Student: The target is Darcynin, from Pseudomonadota, with this sequence: MTTSVKPIQIELTIFMLVKTMPEWLSFPIDERFRLLREYLEPILKKHAEHVSLRFYDIEFYSARVTDLWMWEASSHHAYELLVEDLRETPFWDRYFAIVEILPGVENAYAKNYDRVALQAS

The starting nanobody is: EVQLLESGGGEVQPGGSLRLSCAASGFDLSEYTMSWYRQAPGKQREWVSHIRPSGKPDYAESVKGRFTISRDNAKNTLYLQMSSLRAEDTAVYYCARSYWEGGRFLLVWGQGTLVTVKP

Co-folded model of the target and the binder:
């Protein structure tokens, strides 16, 4: 017997650029995964009806940052509530430095000029 | 195969108590944050409670002090002890685990168990 998660309605996309800090790098791999399950996953589960996360590894292409955390949220408020919880964990500015936070608006140019959005597959 | 089987729902009077169970198979429940959600008729599903791998619990404000989440790692089973039940607690209750698909964090629920608080 199986069930699946329905996609949330996205109104906000946030790209959070982060860099691993020495303390995080000092942990064995198994400990890193244990810390993710203990501190990050509860927050993701608590907010799952309104916010989702997708990780990208970028250390192969940047010396400035190591990871991109892409947040998709149903509203600014939903994102802000998640960030309030995230900032109480060691993942905010301790294991990872929060280097840059970039909100994005998908295809705003086309919408603002009443044009059909450029297609992406 | 990963499975989550909720049970223990039923009808109860206001102020009453119920204990919900979620039997997990196919994974070690103690290694993950396990959660309870509920969905009342005509409403969006909402988070109720979770318990971290460390055993540390947390609760939605609406249930704090009335509900207790716990687990029995030997039985690989999650529990929700509900007391001082109110009409607004009427909902289908789901336990949930997470999984990662690529870099995406996703949730899976069981079929749910119905709790009805009758006036």
């Amino acid at each position: 017997m199986t069930t699946s998660v329905k996609p949330i309605q996205i109104e906000l996309t946030i790209f959070m650029l982060v860099k691993t800090m020495p303390e995080w790098l000092s942990f064995p791999i198994d400990e890193r995964f244990r810390l993710l399950r203990e501190y990050l996953e509860p927050i993701l589960k608590k907010h799952a009806e309104h916010v989702s996360l997708r990780f990208y590894d970028i250390e192969f292409y940047s010396a400035r940052v190591t990871d991109l955390w892409m947040w998709e949220a149903s509203s600014h408020h939903a994102y802000e509530l998640l960030v309030e919880d995230l900032r109480e964990t060691p993942f905010w500015d301790r294991y990872f430095a929060i280097v840059e936070i970039l909100p994005g608006v998908e295809n705003a140019y086309a919408k603002n000029y009443d044009r059909v959005a450029l297609q992406a597959s | 195969e990963v499975q989550l089987l909720e049970s223990g729902g039923g009808e109860v009077q206001p102020g009453g108590s119920l204990r919900l169970s979620c039997a997990a198979s196919g994974f070690d429940l103690s290694e993950y944050t396990m959660s309870w959600y509920r969905q009342a008729p005509g409403k969006q599903r909402e988070w109720v409670s979770h318990i971290r791998p460390s055993g540390k619990p947390d609760y939605a404000e609406s249930v704090k002090g009335r509900f207790t989440i716990s687990r029995d790692n030997a039985k690989n089973t999650l529990y929700l002890q509900m007391s001082s039940l109110r009409a607004e607690d009427t909902a289908v209750y789901y336990c949930a685990r997470s999984y990662w698909e690529g870099g995406r964090f996703l949730l899976v629920w069981g079929q749910g168990t119905l709790v009805t608080v009758k006036p």

Tutor: All structures and binding outcomes here are predicted rather than measured.

Student: Numbering each chain sequentially, what happens when the first trial changes the binder's Tyr32 to Trp?

Tutor: Computed binding goes down sharply. Tyr32, in CDR1, rests against the target's Arg37, and with tryptophan there is no reliable model of the complex. The larger ring may not fit beside that arginine.

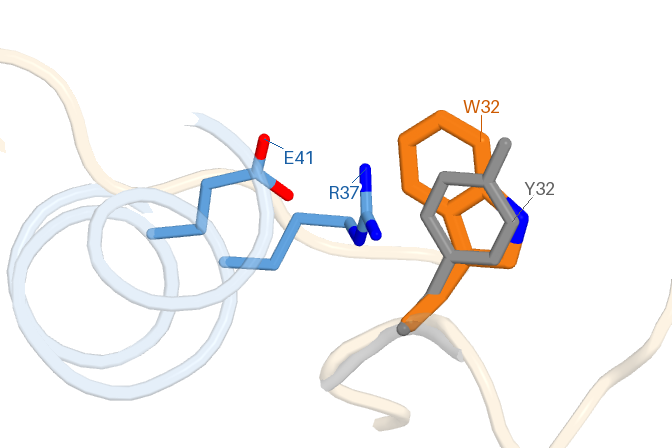
Tyr32 to Trp, overlaid on the earlier pose, with the old side chain gray, the new one orange, and target Arg37 and Glu41 blue. Here and below, any dashes link polar atoms that lie close in one sampled model; the text goes by what most predictions agree on, which may be fewer bonds.

Student: What about Ser98 to Gly, in CDR3?

Tutor: Predicted binding is improved, and this becomes the best design so far. Serine hydrogen-bonds to target Glu41 and lies against Lys45, whereas glycine only grazes Lys45. The binder's Tyr37 gains packing against that lysine, while its Leu107 and Trp109 lose contact with target Ala48 and Val5, respectively. Removing the side chain may let Lys45 settle in better, though the contacts don't clearly explain the gain.

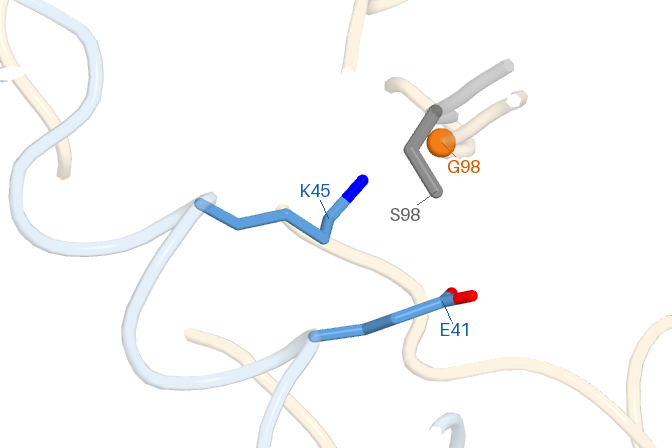
Ser98 to Gly, with target Glu41 and Lys45.

Student: With Gly98 kept, how does Ser35 to Arg fare?

Tutor: It is predicted to be very damaging. This CDR1 serine hydrogen-bonds to target Lys45, and the arginine variant cannot be placed with confidence. A long, positive side chain probably crowds and repels the lysine.

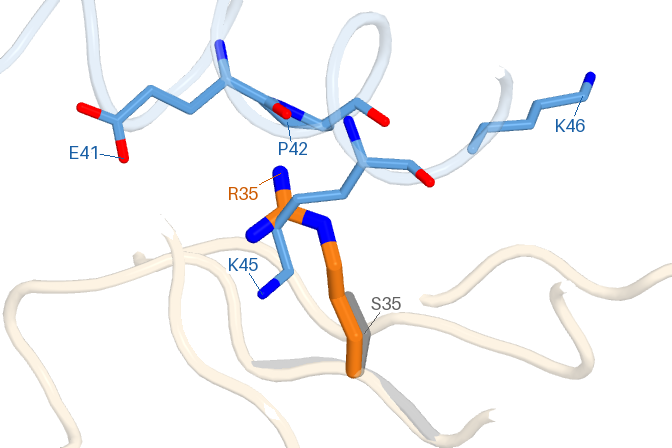
Ser35 to Arg, overlaid on the earlier pose, with target Glu41, Pro42, Lys45 and Lys46.

Student: And Phe105 to Leu?

Tutor: Predicted affinity decreases greatly. Phe105, in CDR3, lies against Glu41, Leu44 and Lys45 on a target helix, while its backbone hydrogen-bonds to that of Leu53 on a strand. Leucine yields no dependable pose. It is still hydrophobic, but may be too small to cover the same surface.

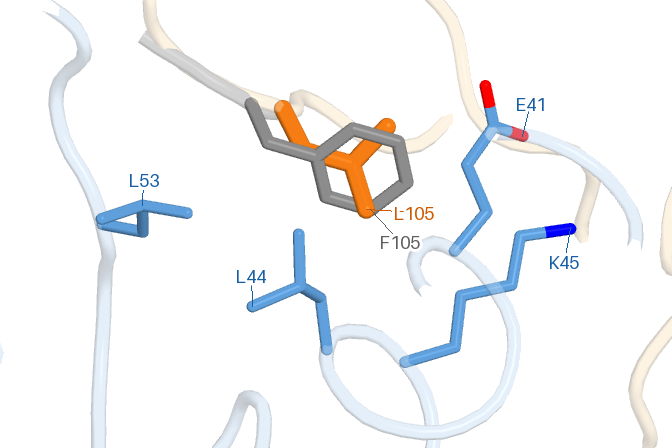
Phe105 to Leu, with target Glu41, Leu44, Lys45 and Leu53.

Student: What if Tyr99 to His comes together with Phe105 to Val?

Tutor: The predicted effect is strongly negative, and the binder's placement becomes uncertain. Its Tyr99 has no steady target contact, so losing the Phe105 ring is the likelier cause, although this trial doesn't separate the swaps.

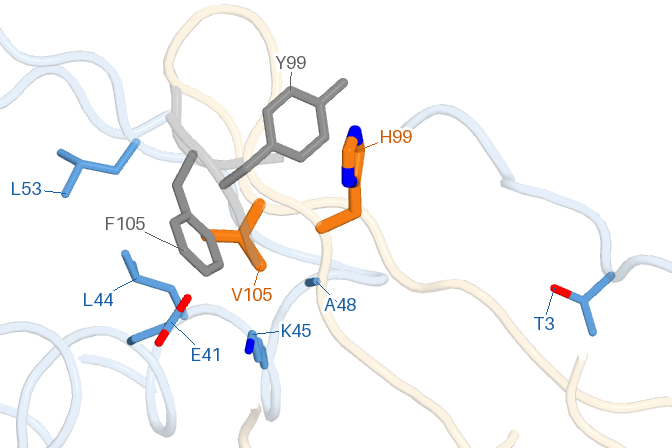
Tyr99 to His and Phe105 to Val, with target residues including Glu41, Leu44, Lys45 and Leu53.

Student: How about Trp100 to Leu, in the same loop?

Tutor: Computed binding drops steeply, leaving no trustworthy pose. Tryptophan hydrogen-bonds to target Glu41 and presses against Leu44 and Phe55. Leucine has neither the ring NH nor the broad face, and both may matter.

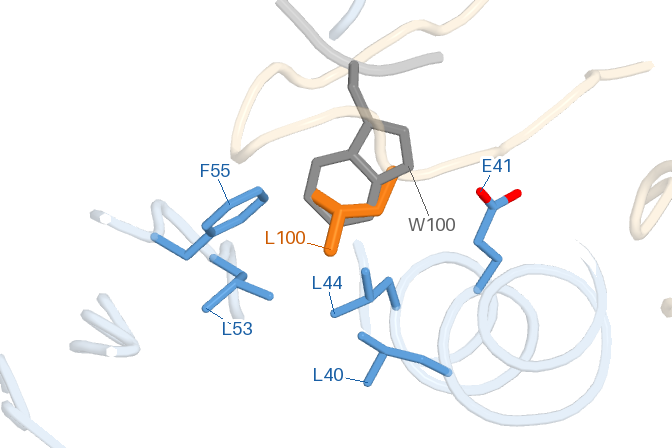
Trp100 to Leu, overlaid on the earlier pose, with target Leu40, Glu41, Leu44, Leu53 and Phe55.

Student: What does Gly102 to Arg do?

Tutor: Predicted affinity increases, so Arg102 joins Gly98 in the best design so far. The glycine has no lasting target contact, while the arginine makes a backbone hydrogen bond with target Arg54. Both side chains are positive, so charge attraction is no explanation. Replacing a flexible glycine may instead steady CDR3 beside the strand.

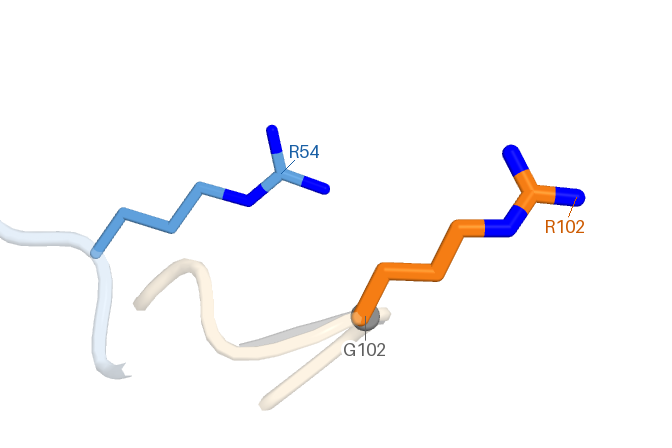
Gly102 to Arg, with target Arg54.

Student: What comes of pairing Tyr32 to Trp with Arg104 to Leu?

Tutor: Predicted binding is greatly reduced, with no reliable complex. Arg104, in CDR3, lies against target Arg54 despite their like charges, and forms a salt bridge with Glu72 that leucine cannot make. But Trp32 alone already has a similar effect, so this says little about position 104.

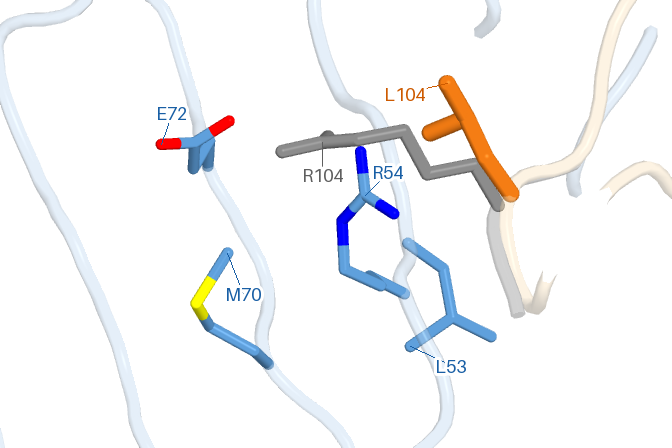
Arg104 to Leu, with target Leu53, Arg54, Met70 and Glu72.

Student: And His50 to Tyr, in CDR2?

Tutor: Computed binding goes down, so the swap is left out. Tyrosine keeps histidine's contact with target Pro42 and also reaches Lys46. The binder's Thr33 gains a backbone hydrogen bond with target Lys45, while its Gln44 loses one to the backbone of Glu49. That mixed exchange offers no clear cause.

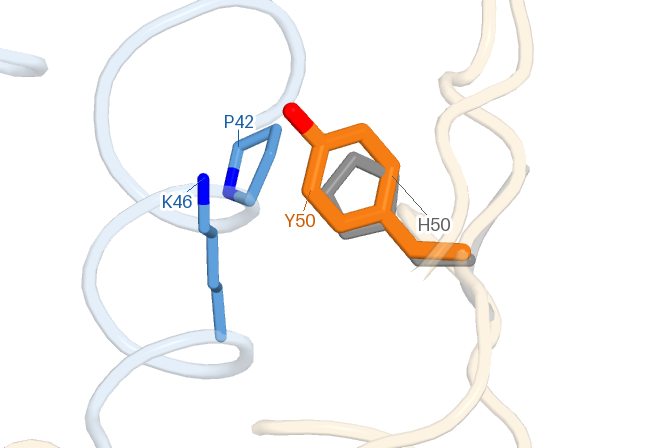
His50 to Tyr, with target Pro42 and Lys46.

Student: How does Trp100 to Val turn out?

Tutor: It is predicted to be highly damaging. Tryptophan here touches target Leu44, Leu53 and Phe55 and bonds to Glu41, while the valine variant has no convincing placement. As with leucine, a smaller hydrophobic side chain seems insufficient to span helix and strand.

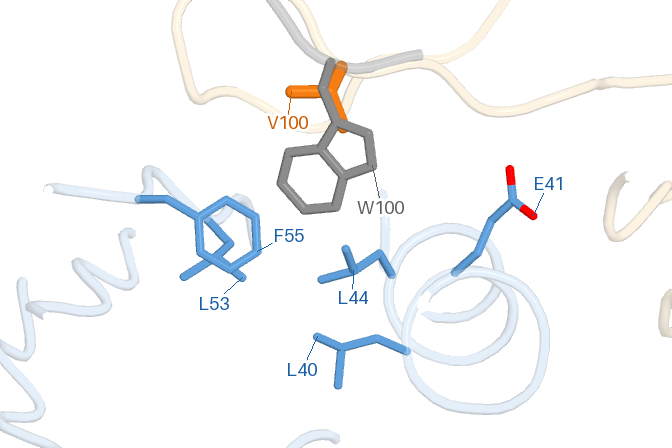
Trp100 to Val, with target Leu40, Glu41, Leu44, Leu53 and Phe55.

Student: What about His50 to Tyr together with Arg52 to Thr?

Tutor: The predicted effect is positive, and both swaps enter the best design so far. Tyr50 touches target Pro42, as histidine does. Thr52 keeps arginine's packing against Glu38 and Pro42 and adds a hydrogen bond to Glu38, while the binder's Thr33 gains its backbone bond with Lys45. Since Tyr50 alone lowers computed binding, Thr52 makes the difference in this pairing. Its short side chain may position a hydroxyl well against the helix.

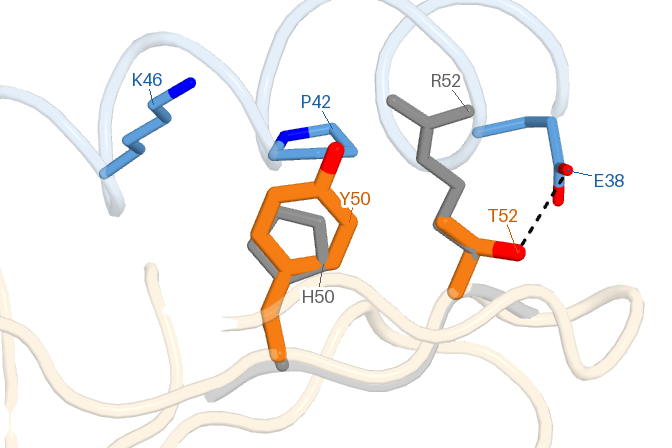
His50 to Tyr and Arg52 to Thr, with target Glu38, Pro42 and Lys46.

Student: From there, what do Met34 to Ile and Arg104 to Asp do?

Tutor: Predicted affinity decreases. Binder position 34 only brushes target Lys45 either way. Asp104 gives up the salt bridge with target Glu72 for bridges with Lys6 and Arg54, which looks attractive. However, Lys45 loses its backbone bond with the binder's Thr33 and its packing with Leu107. Those losses may outweigh the charge pairing, but neither swap can be singled out.

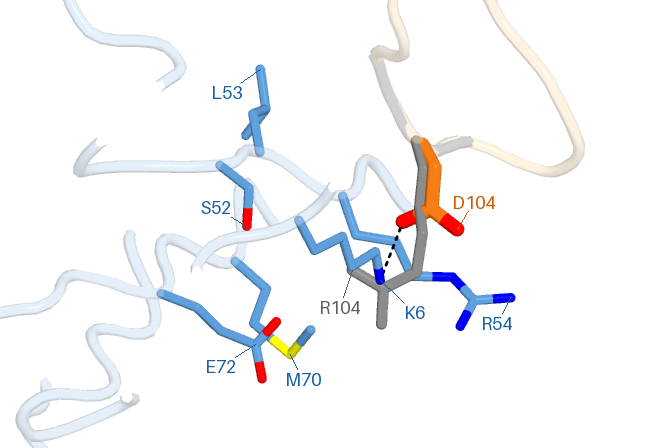
Arg104 to Asp, with target residues including Lys6, Arg54 and Glu72.

Student: And Pro53 to Tyr with Gly103 to Val?

Tutor: Computed binding falls a long way, and no dependable pose emerges. Pro53, in CDR2, sits against target Arg37 and Glu38, and Gly103 pairs backbone to backbone with target Phe55. Tyrosine could crowd the helix, or valine could distort CDR3. Either or both may be responsible.

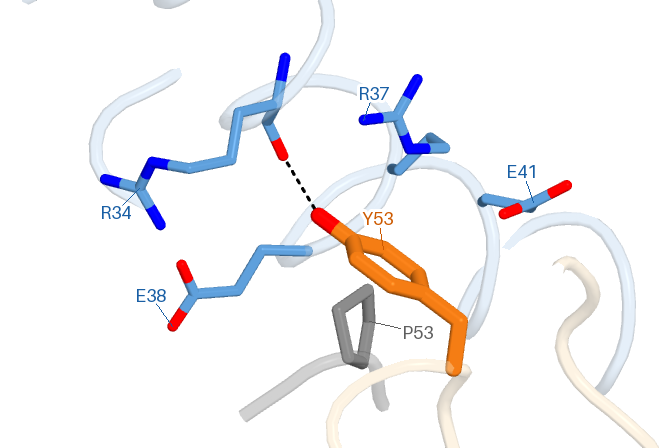
Pro53 to Tyr, with target Arg34, Arg37, Glu38 and Glu41.

Student: What happens with Ser35 to Trp?

Tutor: Predicted binding is much reduced. Tryptophan contacts target Glu41, Pro42 and Lys45, but serine's hydrogen bond to Lys45 disappears and the binder shifts. Its Pro53 and Trp100 gain packing with target Arg34 and Glu41, respectively, while its Thr33 loses hold of Pro42 and Lys45. Together with the arginine result, this suggests that position 35 has little room.

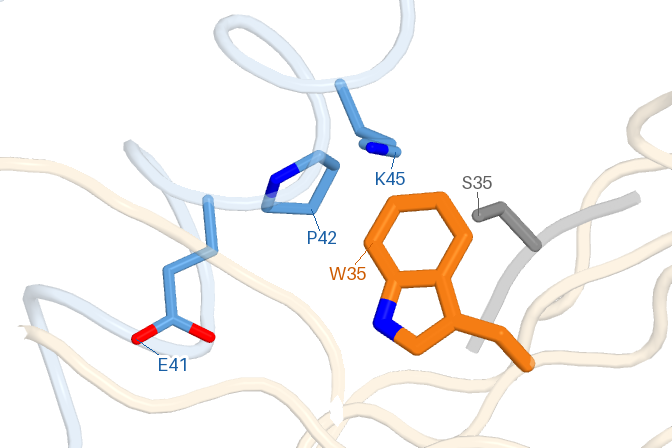
Ser35 to Trp, with target Glu41, Pro42 and Lys45.

Student: How about Asp58 to Glu?

Tutor: Predicted binding is essentially unchanged, and Asp58 stays. This CDR2 aspartate only skims target Lys46, and the longer glutamate finds no steady partner, so little seems to be at stake.

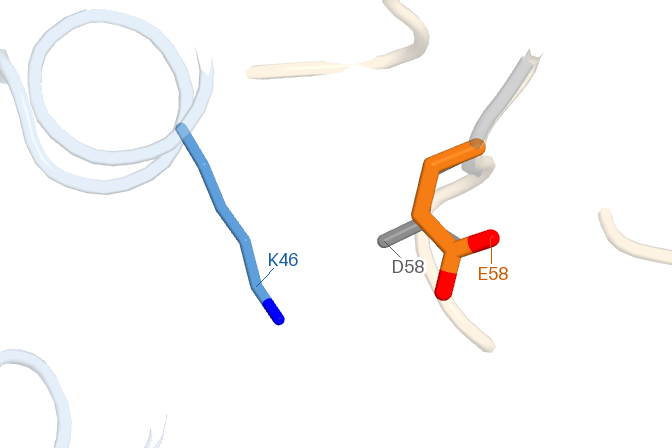
Asp58 to Glu, with target Lys46.

Student: And Tyr99 to Val?

Tutor: The swap is predicted to be tolerated, but brings no clear gain and isn't kept. Neither residue contacts the target consistently, which may be why this ring can go while its neighbour Trp100 is so sensitive.

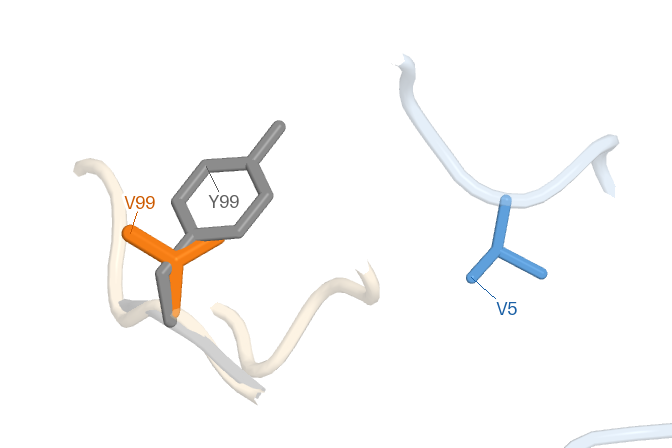
Tyr99 to Val, with target Val5.

Student: What about Tyr50 to His combined with Arg104 to Leu?

Tutor: Computed binding stays about level, so the best design so far stands. Histidine still touches target Pro42. Leucine still lies against target Arg54, shedding both the like-charge pairing and the Glu72 salt bridge, effects that might cancel. Neither Tyr50 nor Arg104 appears essential, though the two swaps could offset each other.

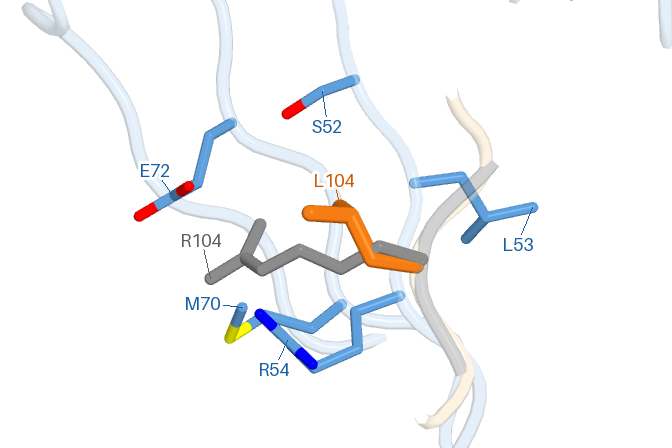
Arg104 to Leu, with target Ser52, Leu53, Arg54, Met70 and Glu72.

Student: Which design comes out best overall?

Tutor: The one carrying Ser98 to Gly, Gly102 to Arg, His50 to Tyr and Arg52 to Thr. Its predicted binding is far better than the starting design's, and its interface is modelled with confidence. Its sequence is: EVQLLESGGGEVQPGGSLRLSCAASGFDLSEYTMSWYRQAPGKQREWVSYITPSGKPDYAESVKGRFTISRDNAKNTLYLQMSSLRAEDTAVYYCARGYWERGRFLLVWGQGTLVTVKP

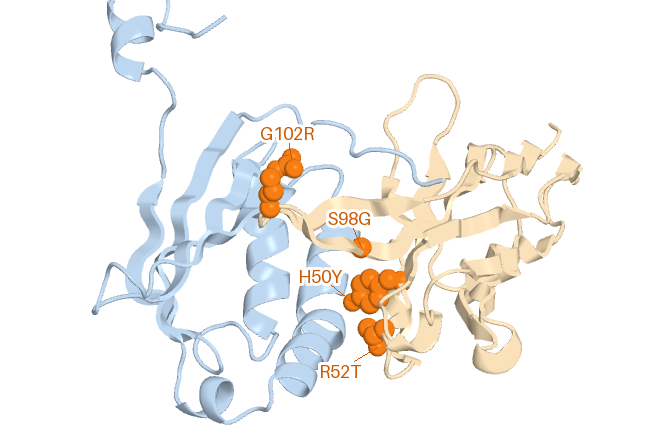
The whole final complex, with the target pale blue, the binder pale orange and the side chains that differ from the start as orange spheres.

Student: So what does this target want from a binder?

Tutor: The predictions favor large aromatics in CDR3: Trp100 to bond with target Glu41 and cover Leu44, Leu53 and Phe55, and Phe105 to lie against Glu41, Leu44 and Lys45. They also favor backbone hydrogen bonds from binder positions 102, 103 and 105 to the target strand from Leu53 to Phe55, with arginine preferred over glycine at 102.

Around target Lys45, which the binder's Thr33, Tyr37, Ala96 and Leu107 help hold, they favor small residues: serine at 35 and glycine at 98. Against target Arg37, Glu38 and Pro42, the favored design presents Tyr32, Pro53 and the short hydroxyl side chains of Thr52 and Ser54. Binder positions 58 and 99 look more permissive.

The changes to avoid, as modelled, are bulk at 35, tryptophan at 32 and smaller aliphatic residues at 100 or 105. Extra contacts or salt bridges also seem a poor trade when they come with a looser hold on target Lys45.